# Designing a minibinder for a dynein light chain

The target is a dynein light chain from Ochrophyta.

Target sequence: MGEEWQNSEDTAFQPEEVEPLLNDVVAKVLANEVYDESKVATWVDRICDQSMQKLTQMNKPFKYVVTCILMQKNGAGVHTGQSCFWDVANDNCARIAYPLASKKQAYDPRMYCVVTCFGVSM

Starting binder: GKSVQLKIVMKVRFQDKKNGIYSLKDVIELENFYLDDGGEDEDEQIKRFVEELTDKGIEKALLEMLKKDEEQ

The structures here are models, and every effect on binding is a prediction drawn from them rather than a measurement.

## Round 1: E42D and T54L

With E42D and T54L in its helix, the binder comes out behind in the prediction. Binder T54 rests against target T67 and T116, whereas leucine trades T67 for I69, and nearby binder V50 loses target V114. The larger side chain may disturb the fit, although D42 also gives up a faint contact with target G77.

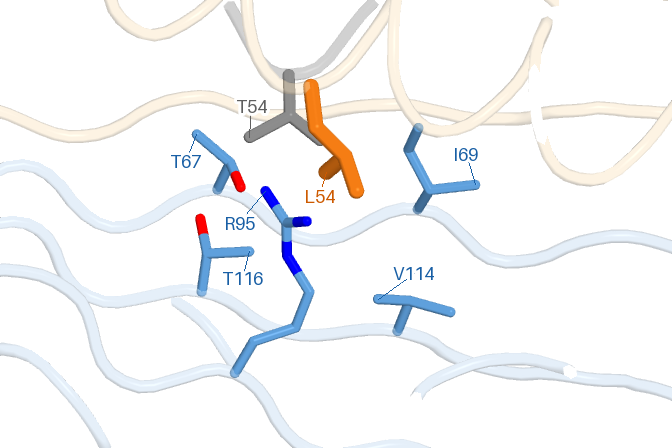
T54L near target T67, I69 and T116, with the old side chain gray, the new one orange and target residues blue. Each close-up shows one of several predicted models, with close polar atoms joined by dashes; the text follows the consensus of the predictions, so the two can differ.

## Round 2: R13S, E51V and I58L

R13S, E51V and I58L together leave the prediction level, and the baseline stays. On the binder's first strand, serine gives up the salt bridges to target D45 and D49 but keeps the backbone hydrogen bond to V66. In the helix, V51 meets target F85 and L58 adds target V65. Either these gains compensate or the salt bridges contribute little.

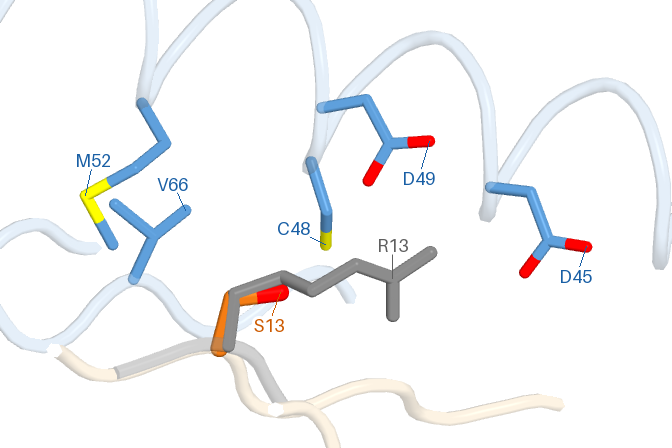
R13S with target D45, D49 and V66.

## Round 3: D16Q and D43N

The pair D16Q and D43N is predicted to be damaging. Strand residue 16 loses a marginal contact with target K63. In the binder's helix, N43 still hydrogen-bonds to the backbone of target H79 but no longer nestles against that residue. Both replacements remove a negative charge, and their effects cannot be separated.

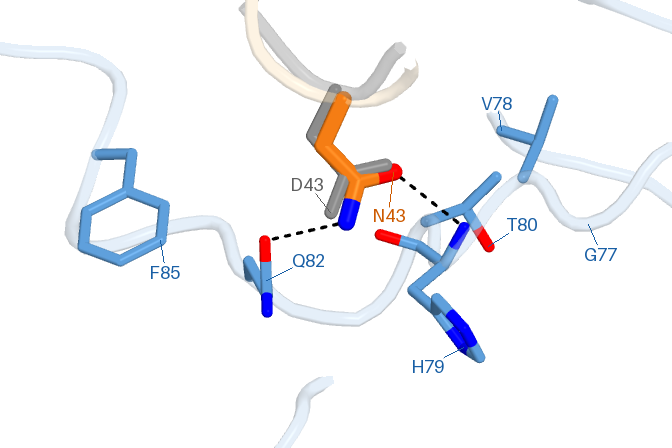
D43N beside target V78, H79 and T80.

## Round 4: T54A and D69W

T54A with D69W, both in the helix, falls behind in the prediction. Alanine scarcely reaches target T67 and T116, while tryptophan forfeits the salt bridge to target K63 and finds no lasting partner. With leucine and alanine both appearing in weaker designs, threonine's intermediate size may suit position 54.

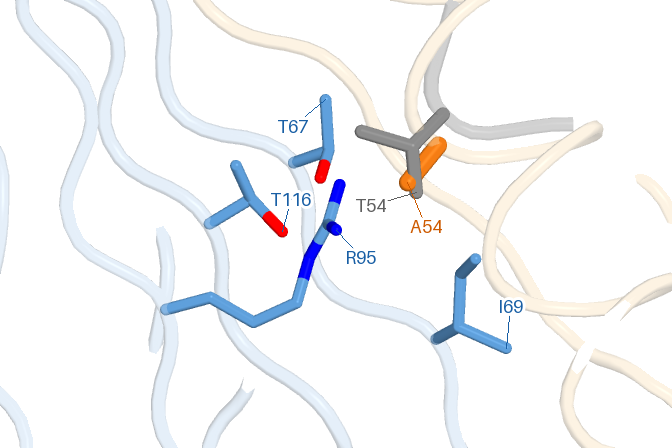
T54A facing target T67 and T116.

## Round 5: Q15T and K47E

The design carrying Q15T and K47E comes out ahead in the prediction and becomes the baseline. Binder Q15 leans on target K63; threonine instead touches M52 and hydrogen-bonds to the backbone of Y64, extending the pairing of binder and target strands. In the helix, residue 47 exchanges contact with target F85 for a salt bridge to R95. Either change could explain the gain.

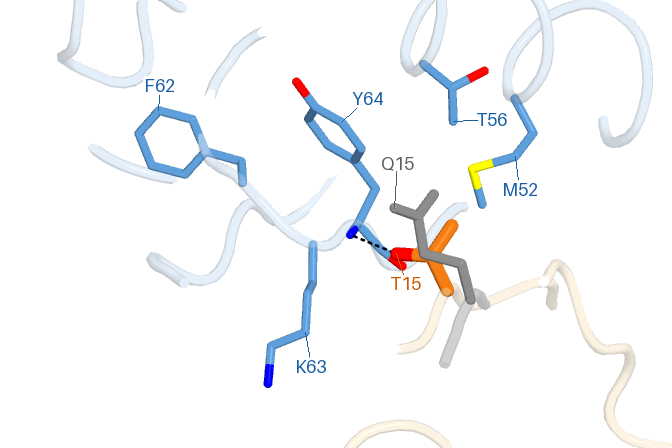
Q15T with target M52, K63 and Y64.

## Round 6: I8D and A61L

I8D and A61L are predicted to be severely damaging, and the model cannot place the binder reliably. In the baseline, strand residue I8 lies against target M71, and helix residue A61 against target V65. A charge on a nonpolar surface and extra bulk in a close fit are both plausible causes.

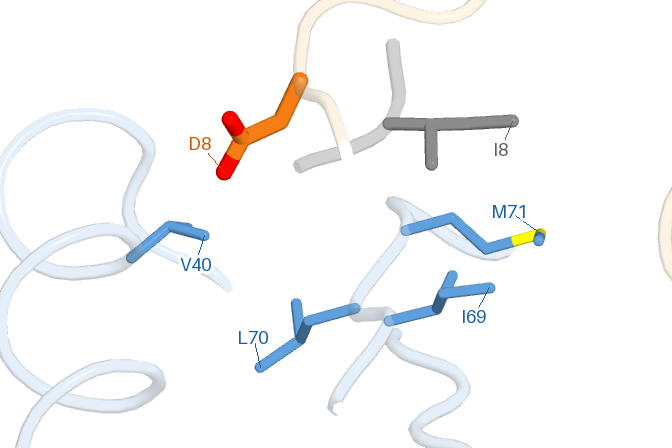
I8D near target I69, L70 and M71, with the variant overlaid on the earlier design's pose.

## Round 7: F14I, E47R and D69N

Combining F14I, E47R and D69N puts the binder far behind in the prediction. Strand residue 14 loses its aromatic ring and its contact with target V65. The helix loses its salt bridges to target R95 and K63, with R47 settling against target W86 instead. Lost packing and lost charge pairing may both contribute.

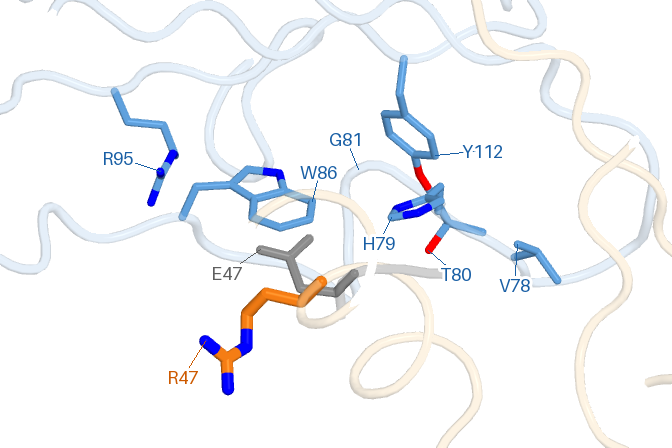
E47R with target W86 and R95.

## Round 8: S3T, V9T and M10Q

The first strand is predicted to tolerate S3T, V9T and M10Q, and the baseline is unchanged. Binder residue 3 stays clear of the target. Threonine, shaped much like valine, preserves the contact with target V40 and the backbone bond to L70. Q10 keeps target I69 but loses T67, so these positions appear to accept some polarity.

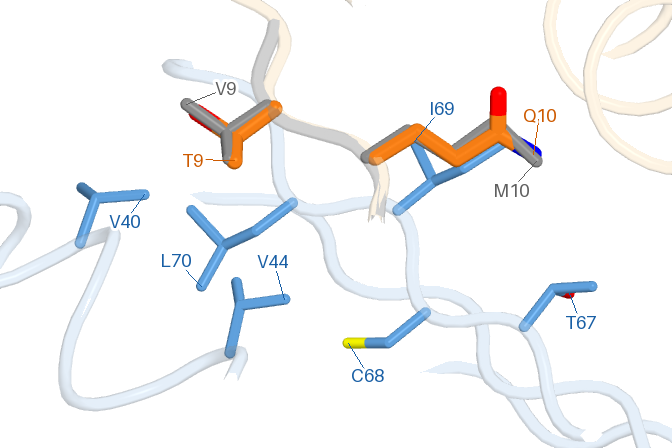
V9T and M10Q with target V40, T67, I69 and L70.

## Round 9: I8V, E47S and M65Q

A large predicted loss follows I8V, E47S and M65Q. The shorter valine only grazes target M71, and serine cannot pair with target R95. Farther along the binder's helix, Q65 loses methionine's hold on target V120, while neighboring L62 parts from target F118. The damage may be spread across all these sites.

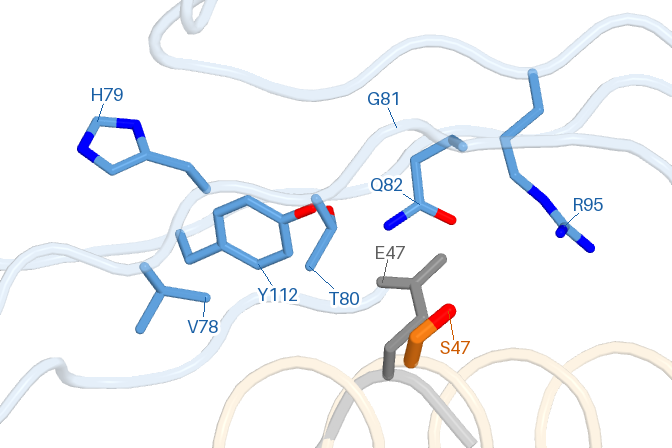
E47S near target Q82 and R95.

## Round 10: F14A and M65P

F14A plus M65P is predicted to be heavily damaging. Alanine hardly reaches target V65, and proline, which tends to break helices, abandons target K63 and V120. Binder D69 also loses its salt bridge to target K63. Positions 14 and 65 both seem to favor large nonpolar side chains, though neither is tested alone.

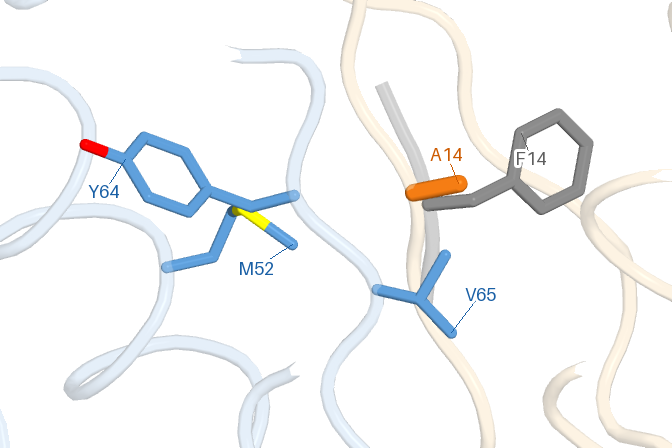
F14A with target M52, Y64 and V65.

## Round 11: M10Q, K17Y and E52S

M10Q, K17Y and E52S come out behind in the prediction. Q10 again keeps target I69 and loses T67. Binder loop residue 17 only brushes the target, and helix residue 52 makes no lasting contact. Since M10Q is tolerated in round 8, the other replacements are the likelier cause, but their contacts do not explain it.

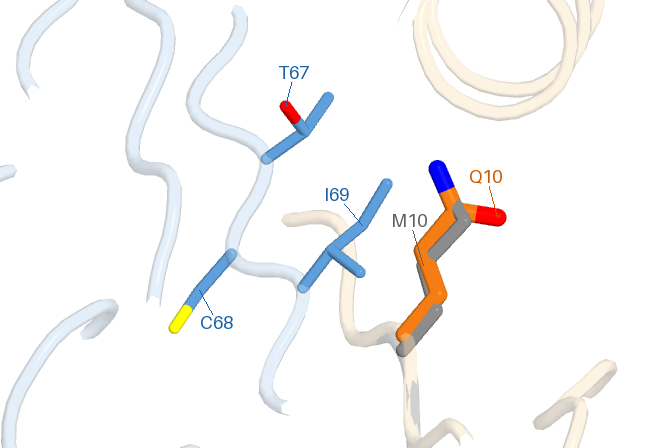
M10Q beside target T67, C68 and I69.

## Round 12: R13K, E47Q and D55E

The prediction holds steady with R13K, E47Q and D55E, so the baseline stands. Lysine retains the salt bridges to target D45 and D49. In the helix, E55 shifts from target F85 to W86, and Q47 rests on target T80 in place of pairing with R95. That salt bridge therefore seems dispensable.

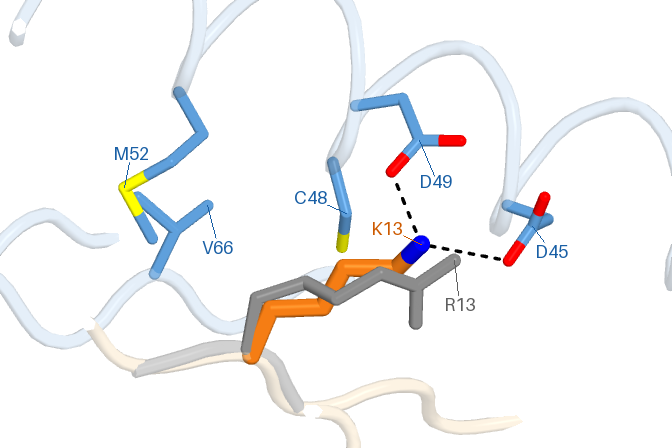
R13K with target D45, C48 and D49.

## Round 13: V9T, R13I and K25P

V9T, R13I and K25P are predicted to be advantageous, and all pass into the new baseline. T9 keeps valine's contacts. I13 gives up the salt bridges to target D45 and D49 but lies against C48 and M52, a nonpolar patch suited to this strand-favoring residue. That packing may drive the gain, although P25, which makes no lasting target contact, could help by stiffening its loop.

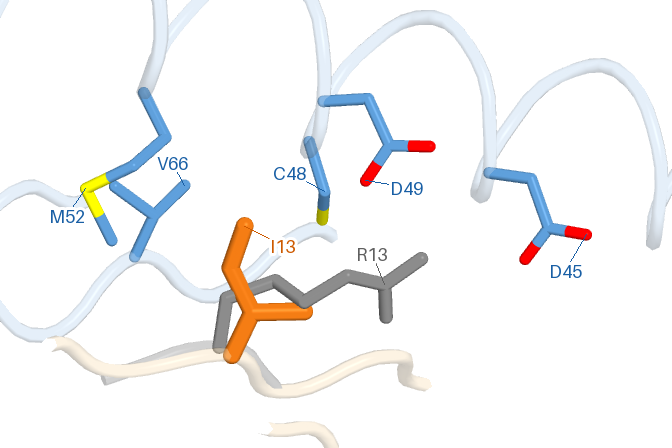
R13I with target D45, C48, D49 and M52.

## Round 14: L6P and E44D

L6P with E44D lands behind the baseline in the prediction. Proline gains contact with target M71, but it lacks a backbone hydrogen-bond donor and may distort the binder's strand. In the helix, the shorter D44 loses only a glancing contact with target T80.

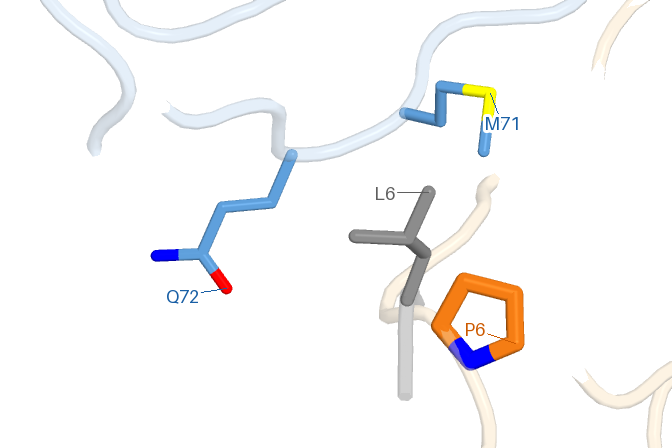
L6P beside target M71 and Q72.

## Round 15: L6F and M10Q

L6F and M10Q are predicted to be tolerated, without displacing the baseline. On the binder's strand, phenylalanine spreads over target M71, Q72 and K73, where leucine hardly reaches, and Q10 still meets target I69. The extra contact brings no net predicted benefit.

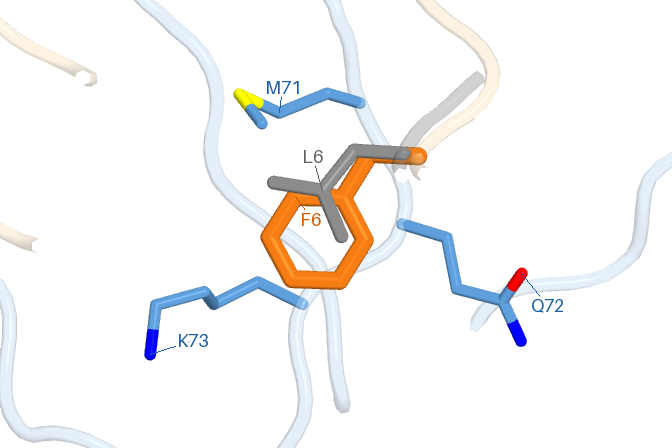
L6F with target M71, Q72 and K73.

## Round 16: K7N, I21V and E47K

Together, K7N, I21V and E47K are predicted to be damaging. Strand residue N7 gains a hydrogen bond to target Q72 but loses lysine's salt bridge to E37. V21, on the binder's second strand, still touches target M52. In this baseline, binder E47 lies against target V78 and T80 and hydrogen-bonds to Y112; lysine trades these for W86. The losses at 7 and 47 are the likelier causes.

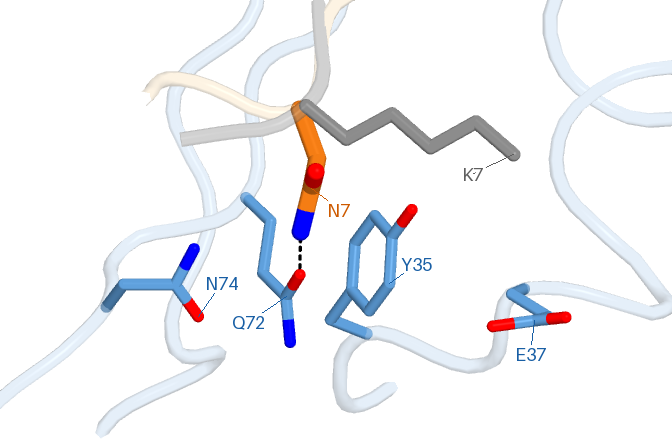
K7N with target E37 and Q72.

## The best design

The round 13 design comes out far ahead of the start in the prediction, with a confidently modeled interface. It carries V9T, R13I, Q15T, K25P and K47E.

Final binder: GKSVQLKITMKVIFTDKKNGIYSLPDVIELENFYLDDGGEDEDEQIERFVEELTDKGIEKALLEMLKKDEEQ

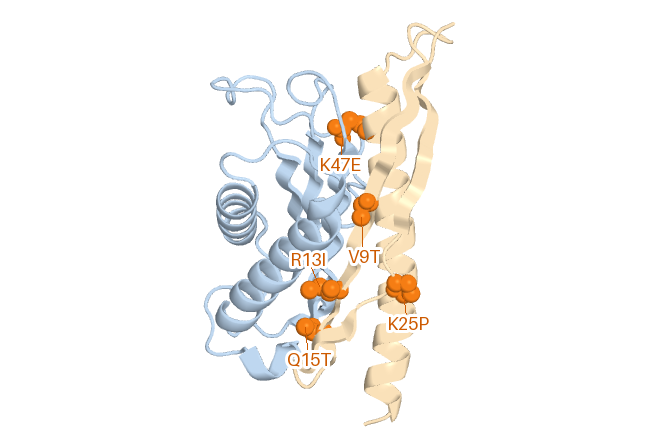
The final complex, with the target pale blue, the binder pale orange and side chains that differ from the start as orange spheres.

## What this target wants

The predictions favor a binder strand whose residues 7, 9, 11, 13 and 15 pair backbone to backbone with target Q72, L70, C68, V66 and Y64. Along it, they favor lysines at 7 and 11 for target E37 and D45, valine or threonine at 9, isoleucine at 13, threonine at 15, and the nonpolar I8 and F14 against target M71 and V65.

In the binder's helix, the favored pattern has nonpolar I46, V50, L53, I58, L62 and M65 covering the target's sheet, compact T54 and A61, and acidic D43 and D69 facing target K73 and K63. Position 47 fares best with glutamate or glutamine.

The predictions argue against shrinking binder residues 8, 14 or 65, adding charge at 8 or bulk at 61, making 47 positive, and putting proline in the pairing strand or helix. Because replacements are always tested in groups, each of these preferences remains an inference.